User: The target is an anti-sigma factor antagonist from a Leptospiraceae bacterium.

Target sequence: MEYTIRDKGIHKIYELVGSLDIYSASKMKKEINAVLDEDDIDSLVLDMSKVTHMDSSGIALIANLQKKMKTAGSKFALLNVTNDIMAVLRLSSLDNFFTIYNSETDLK

Starting nanobody sequence: QVQLQESGGGLVQAGDSLRLSCAASGRTSSVNVMGWFRQAPGKEREFVAGIRWSSGFTHYADFVKGRFTISRDNVKNTVYLQMNSLKPEDTAVYYCAAAKSMFRLVTPGGVDYWGQGTQVTVSS

In silico complex, binder last:
């Protein structure tokens, strides 16, 4: 798992590439938490367009990030979720749990 | 080295309003958020409200339920907590707090600077 970071207005967008598994989710959780401790982020967005696989560790990561953002009164969303990843969310009954945008221009 | 000085506490009746102030001095650029905690007798310090200094965006604990409003005055380096419809259960010492991010401000362990506290007592 690799990622790049860009800004759009108040949104900090992490473009993810590869698999969200136990190793990549653990590493990413540590790195994002370190950023949140030192920088006040109003909106965190995960661009999922290049995510090829996601397991239960990946689901736990995005759920924990949503909870952390909500606790601080900040926004959290997924962007460009592919059909394969949407199917994973549906199997876990989480397809309506997250805010999901189909285009970066829809970010509010 | 940031110093926080609260004022505006006191004794009021249930249903009354009260406005707390917290003046910040020193190296205030070392913090990005300010807010309020409260500690009732025998309880843990709990987050009440916070404000992001640069943007003015606010965050409130769920128990506030629209009764309290946090605001800031950039010229005076001061934050305010307007408390309306006060209840006896709001009785506590109210502490001003400052931190680097809202993610830190929402827990006592993440706070970088504390004020001395101001007592608010709401009689029935």
């Amino acid at each position: 798992m690799e990622y790049t970071i860009r800004d759009k207005g108040i949104h900090k967008i992490y473009e993810l590439v590869g698999s969200l598994d136990i190793y990549s989710a653990s590493k990413m959780k540590k790195e994002i938490n370190a950023v949140l401790d030192e920088d006040d982020i109003d909106s965190l967005v995960l661009d999922m367009s290049k995510v090829t696989h996601m397991d239960s560790s990946g689901i736990a990561l995005i759920a924990n990030l949503q909870k952390k953002m909500k606790t601080a009164g900040s926004k959290f969303a997924l962007l460009n979720v592919t059909n394969d990843i949407m199917a994973v969310l549906r199997l876990s009954s989480l397809d309506n749990f997250f805010t999901i945008y189909n285009s970066e221009t829809d970010l509010k | 080295q940031v110093q926080l000085q609260e004022s505006g506490g006191g004794l009021v009746q249930a249903g009354d309003s009260l406005r707390l102030s917290c003046a910040a001095s020193g190296r205030t650029s070392s913090v990005n958020v300010m807010g309020w905690f409260r500690q009732a007798p025998g309880k843990e310090r709990e987050f009440v409200a916070g404000i992001r200094w640069s943007s003015g965006f606010t965050h409130y604990a769920d128990f506030v339920k629209g009764r309290f409003t946090i605001s800031r005055d950039n010229v005076k380096n001061t934050v305010y907590l307007q408390m309306n419809s006060l209840k006896p259960e709001d009785t506590a010492v109210y502490y001003c707090a400052a931190a680097k991010s809202m993610f830190r401000l929402v827990t006592p362990g993440g706070v970088d600077y504390w004020g001395q506290g101001t007592q608010v007592t709401v009689s029935s």

Reply: Every structure and binding effect described here is a computational prediction, not a measurement.

User: With residues numbered sequentially along each chain, choose one label for the binder swap M102F: beneficial, detrimental, or neutral.

Reply: Detrimental, by prediction. Met102 in CDR3 rests against target Ala72 and hydrogen bonds through its backbone to target Asp40. With Phe there, no reliable pose emerges, so the cause is unclear. The starting design remains the parent sequence, the best so far and the basis for the next trial.

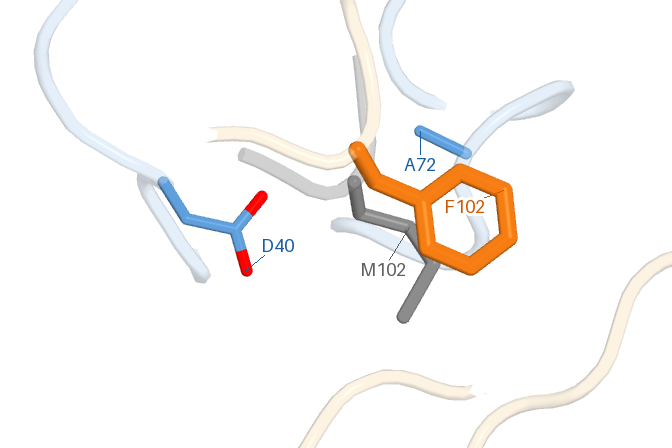
M102F is shown with the old side chain in gray, the new one in orange, and target Asp40 and Ala72 in blue. Here and below, any dashes link polar atoms that lie close in one sampled model; the text follows the consensus of the predictions, so the two can differ.

User: If M102L, F103A, R104G and V106T were adopted together, would they be worth keeping for binding?

Reply: No, predicted binding declines sharply. In the parent's CDR3, Met102 meets target Ala72, Phe103 nestles among target Leu36, Ile41, Lys68, Met69 and Ala72, Arg104 leans on target Asp37, and Val106 grazes target Thr71 and Ala72. The variant cannot be placed with confidence. Lost packing is a plausible cause, but no single swap can be blamed.

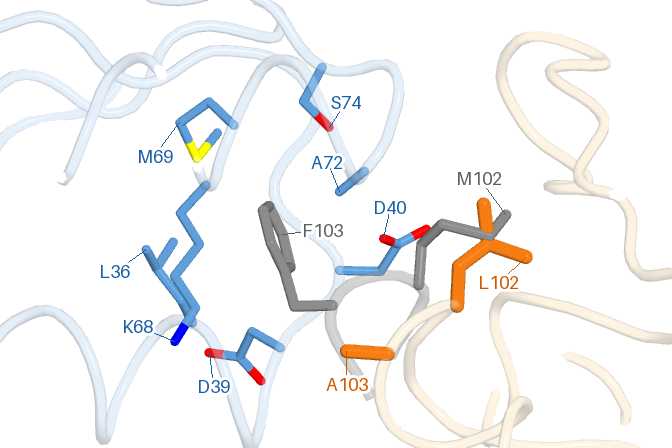
F103A and M102L are shown with target residues including Leu36, Asp40, Met69 and Ala72.

User: Predict the consequence of F103W for target engagement.

Reply: Probably weaker engagement. Binder Phe103 occupies a largely nonpolar patch on the target helices around Leu36 and Met69. The larger Trp ring may fit poorly there, though the variant has no dependable pose to confirm this.

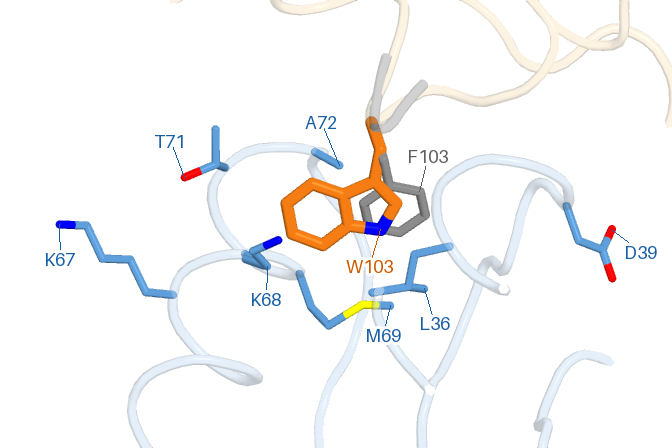
F103W is shown with target Leu36, Lys68, Met69 and Ala72.

User: Does the W53L variant retain, exceed, or fall short of the parent sequence's binding?

Reply: It is predicted to retain it. Neither Trp nor the smaller Leu at this CDR2 position touches the target consistently, which probably explains the tolerance. The parent sequence stays as it is.

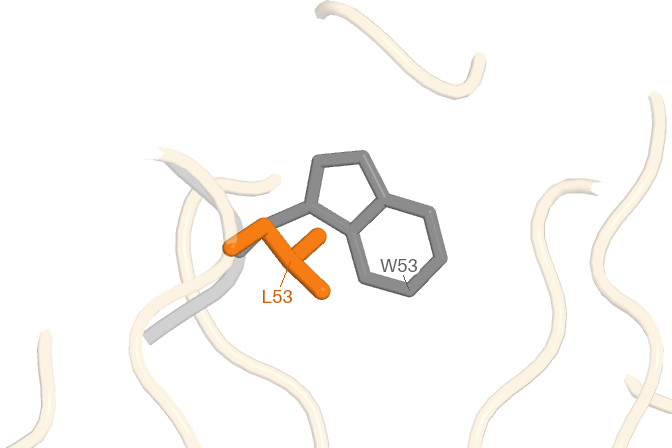
W53L is shown, with no target residue near enough to draw.

User: Choose one label for R52H, H59N, K100N and V106L together: beneficial, detrimental, or neutral.

Reply: Neutral, as modelled. In CDR2, His52 replaces Arg52's salt bridges to target Asp40 and Asp42 with hydrogen bonds, and Asn59 preserves His59's bond to the target Thr71 backbone. In CDR3, Asn100 gives up the salt bridge to target Glu38, while position 106 still only brushes the target. Binder Asn32 and Ser55 gain contacts with target Asp40 and Asp42 respectively, so gains may offset losses. None of these swaps carries forward.

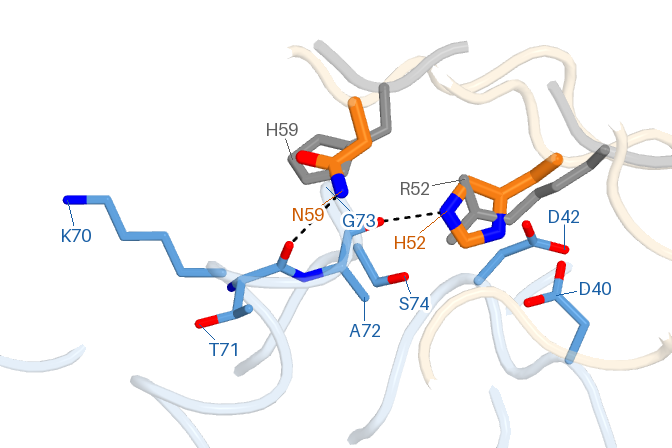
R52H and H59N are shown with target Asp40, Asp42, Thr71 and Ser74.

User: Would F103Y be worth keeping for binding purposes?

Reply: No, computed binding declines with it. Tyr adds a hydroxyl to the binder ring lying against target Leu36 and Met69. Burying that polar group could be costly, but without a trustworthy pose this is only an inference.

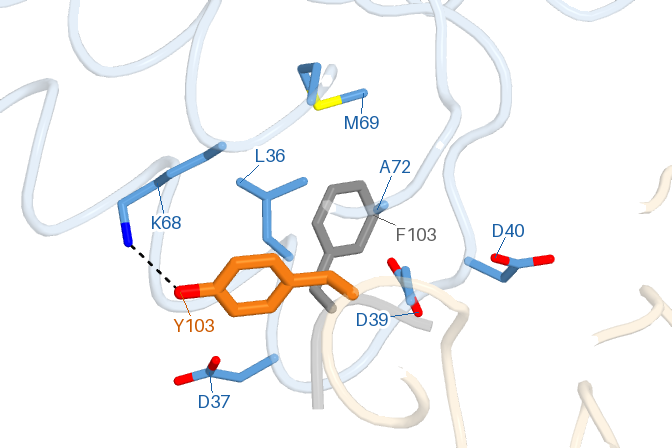
F103Y is shown with target Leu36, Lys68, Met69 and Ala72.

User: What would P108V do to target engagement?

Reply: Probably no real change in predicted engagement. This CDR3 position makes no lasting target contact as Pro or Val, and the loop seems to tolerate losing proline's rigidity. The parent sequence keeps Pro108.

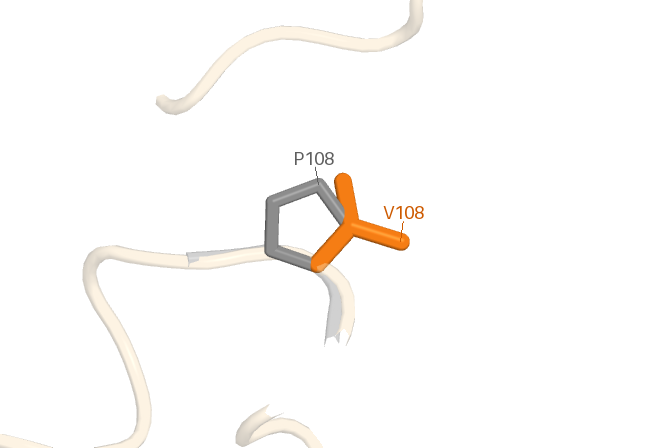
P108V is shown, with no target residue within drawing range.

User: Determine whether the R104Y variant retains, exceeds, or falls short of the parent sequence's binding.

Reply: It falls far short in the prediction. Arg104 in CDR3 lies against target Asp37, within an acidic stretch. The Tyr variant has no well-defined placement, perhaps because a neutral ring cannot replace a flexible, positive side chain there.

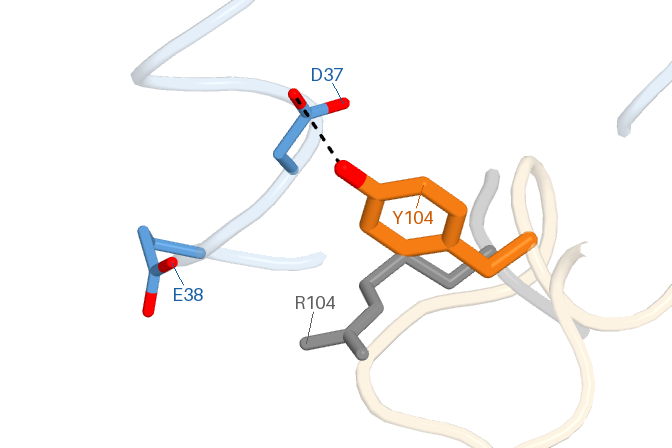
R104Y is shown with target Asp37 and Glu38.

User: Is the combination of W53L, F57R, M102F and D112Q beneficial, detrimental, or neutral?

Reply: Beneficial, by prediction, and all four swaps enter the parent sequence. In CDR2, Phe57 simply rests on target Asp42, whereas Arg57 adds a salt bridge to it and a hydrogen bond to the target Gly73 backbone, despite approaching the like charge of target Lys75. Binder Phe102 keeps Met's contacts, and binder positions 53 and 112 still make no steady ones. Arg57 is a plausible contributor, but this trial cannot separate the swaps. M102F, unfavorable alone, is at least accommodated in this company.

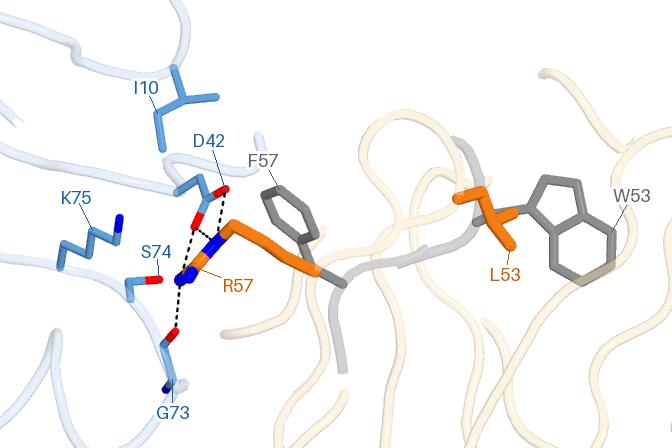
F57R and W53L are shown with target Asp42, Gly73 and Lys75.

User: If F102Y were adopted, would it be worth keeping?

Reply: No, predicted binding drops steeply. Binder Phe102 sits against target Ala72 while its backbone bonds to target Asp40. Tyr leaves the complex without a reliable arrangement, so the added hydroxyl seems poorly tolerated, though the contacts do not show why.

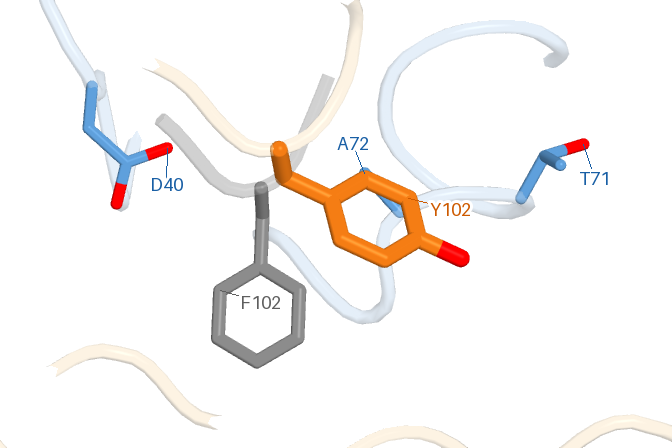
F102Y is shown with target Asp40, Thr71 and Ala72.

User: Predict the consequence of F102W for target engagement.

Reply: Weaker engagement is expected. Binder Trp102 still touches target Ala72 and gains a hydrogen bond to its backbone, but loses the bond to target Asp40. Binder Ser101 also trades its contact with Asp40 for target Asp37 and Asp39. The bulkier ring may shift the loop unfavorably.

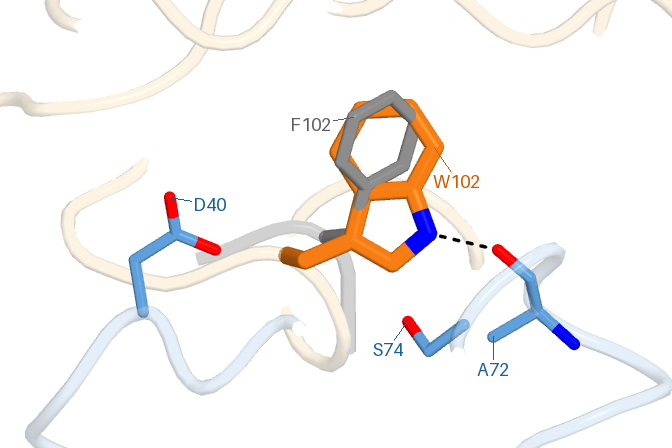
F102W is shown with target Asp40, Ala72 and Ser74.

User: Does K100R retain, exceed, or fall short of the parent sequence's binding?

Reply: It retains it, as computed. Both Lys and Arg at this CDR3 position form a salt bridge with target Glu38. Arg also hydrogen bonds to that residue's backbone, with no evident benefit, so the parent sequence keeps Lys100.

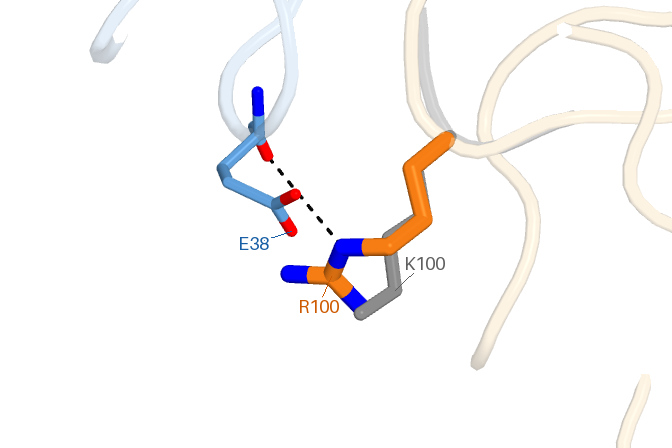
K100R is shown with target Glu38.

User: Choose one label for R57F: beneficial, detrimental, or neutral.

Reply: Detrimental, in the prediction. Binder Phe57 only leans on target Gly73, losing the bond to its backbone and the salt bridge to target Asp42. Binder Arg52 also loses its hydrogen bond to target Ser74. This reversal isolates position 57 and supports a contribution from Arg, probably through charge pairing and hydrogen bonding that Phe cannot supply.

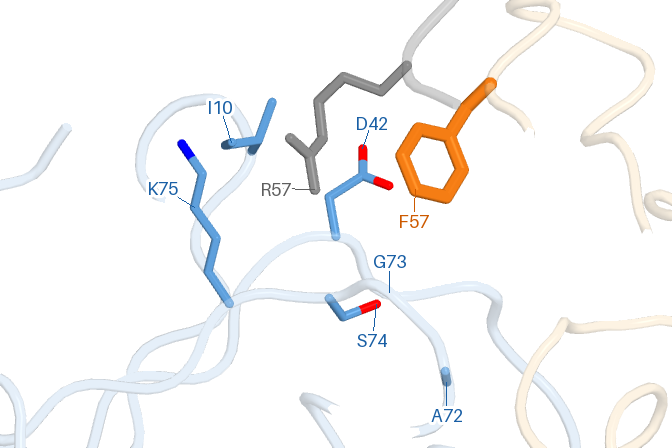
R57F is shown with target Asp42, Gly73, Ser74 and Lys75.

User: Would F103V be worth keeping for binding purposes?

Reply: Yes, predicted binding improves, and Val103 joins the parent sequence. It keeps contact with target Leu36 and Lys68 but no longer reaches target Met69 or Ala72. Meanwhile, binder Ser101 gains a hydrogen bond to the target Asp37 backbone, and binder Arg57 no longer holds its charge close to target Lys75. These adjustments may outweigh the lost packing.

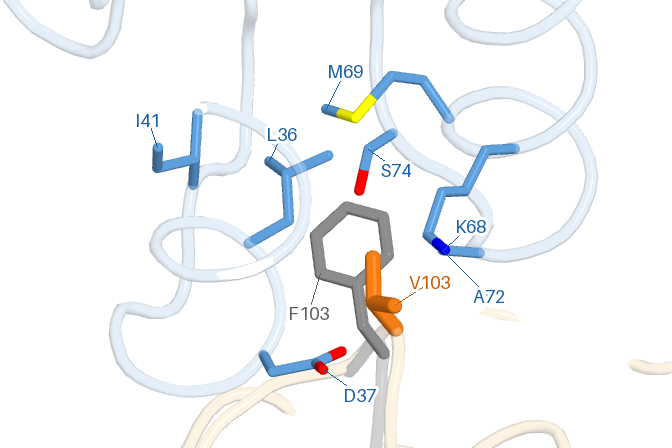
F103V is shown with target Leu36, Lys68, Met69 and Ala72.

User: How would V33I affect target engagement?

Reply: Engagement is predicted to weaken. Val33 in CDR1 only skims target Asp40, while the longer Ile presses against it. Extra nonpolar bulk may crowd a carboxylate that already has polar partners on the binder, so an added contact need not help.

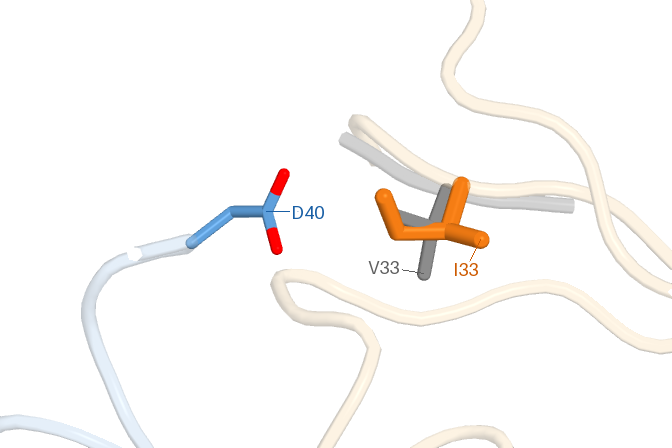
V33I is shown with target Asp40.

User: Determine whether the S55D variant retains, exceeds, or falls short of the parent sequence's binding.

Reply: It exceeds it, as modelled, and Asp55 is carried forward. Neither Ser nor Asp at this CDR2 position holds a steady target contact here. Binder Arg52 and Arg57 actually lose packing against target Asp42, and Arg52 loses its bond to target Ser74. The contacts do not explain the gain.

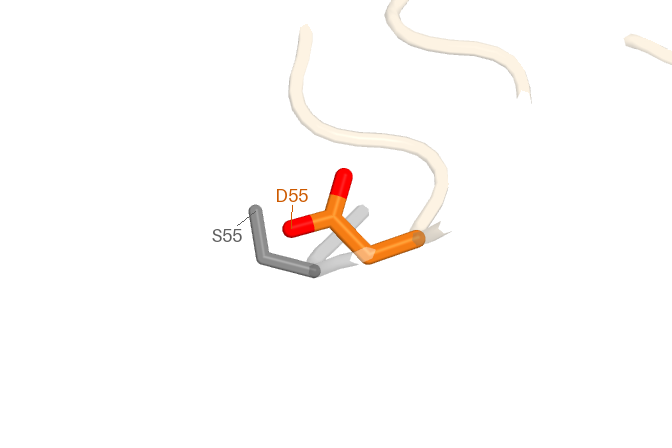
S55D is shown, with no target residue close enough to appear.

User: Is V103F beneficial, detrimental, or neutral?

Reply: Beneficial, by prediction, so Phe103 returns to the parent sequence. Where Val reaches target Leu36 and Lys68, the ring also covers target Asp40, Met69 and Ala72. Binder Ser101 and Phe102 gain packing against target Asp39 and Asp40 respectively, though Ser101 loses its bond to target Asp37. Broader packing may help, but it cannot be the whole story, since Val is favored before S55D. The preference appears to depend on the rest of the binder.

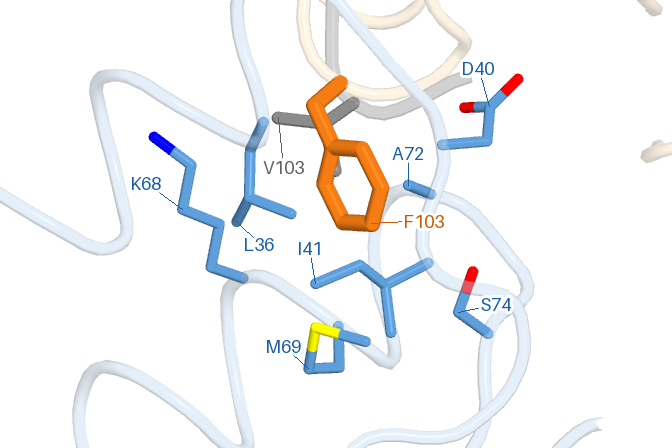
V103F is shown with target Leu36, Asp40, Lys68, Met69 and Ala72.

User: If F103L were adopted, would it be worth keeping?

Reply: No, computed binding falls heavily. Binder Leu103 holds on to target Lys68 and Ala72 but loses target Leu36, Asp40 and Met69, and the new packing by binder Ser101 and Phe102 disappears. Size alone cannot explain this, given the earlier result with Val. Contact with target Leu36, which Phe and Val both make, may matter.

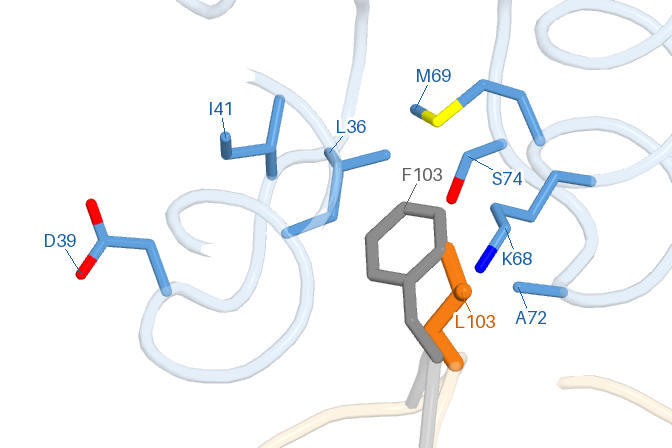
F103L is shown with target Leu36, Lys68, Met69 and Ala72.

User: Predict the consequence of K100Y for target engagement.

Reply: Weaker engagement is expected, so the parent sequence keeps Lys100. That Lys lies along target Glu38 and forms a salt bridge with it, whereas Tyr only grazes target Asp37 and Glu38. Losing the charge pair may contribute, although Asn is tolerated here in an earlier combination, where other changes may compensate.

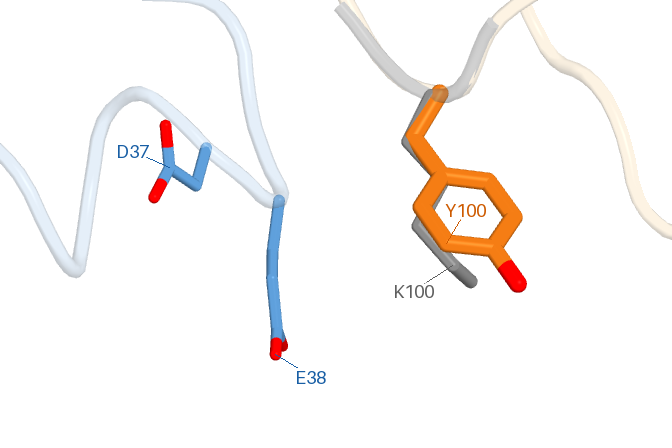
K100Y is shown with target Asp37 and Glu38.

User: Which design comes out best overall?

Reply: The design carrying W53L, S55D, F57R, M102F and D112Q, with Phe restored at position 103. It is predicted to bind far better than the start, and its interface is modelled with confidence.

Final sequence: QVQLQESGGGLVQAGDSLRLSCAASGRTSSVNVMGWFRQAPGKEREFVAGIRLSDGRTHYADFVKGRFTISRDNVKNTVYLQMNSLKPEDTAVYYCAAAKSFFRLVTPGGVQYWGQGTQVTVSS

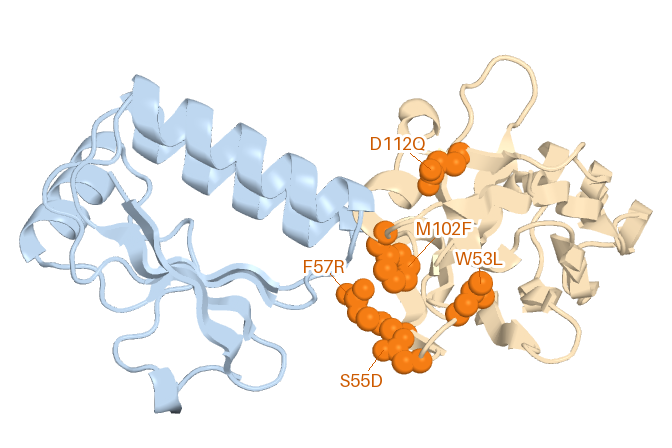
The whole final complex is shown with the target in pale blue, the binder in pale orange, and side chains that differ from the start as orange spheres.

User: What does this target want from a binder?

Reply: The predictions favor positive side chains facing the target's acidic stretch. In CDR2, Arg52 pairs with target Asp40 and Asp42, and Arg57, the best-supported new contact, pairs with target Asp42. In CDR3, Lys100 and Arg104 pair with target Glu38, and Arg serves about as well at 100. Polar side chains also grip the target's backbone: binder His59 at target Thr71 and Gly73, and binder Ser101 at target Leu36.

Beside these charges, the predictions favor Phe at binder position 103, covering target Leu36, Lys68, Met69 and Ala72, although Val does better in one background. At binder position 102, Phe keeps a backbone bond to target Asp40 and outperforms Tyr and Trp, but has no demonstrated advantage over Met. Binder Asp55 is favored for reasons the contacts leave open, while binder positions 53 and 108 tolerate the swaps tried.

On the binder, the predictions argue against Tyr or Trp at 102 and 103, Leu at 103, Ile at 33, and trading the positive charges at 57, 100 or 104 for aromatic rings.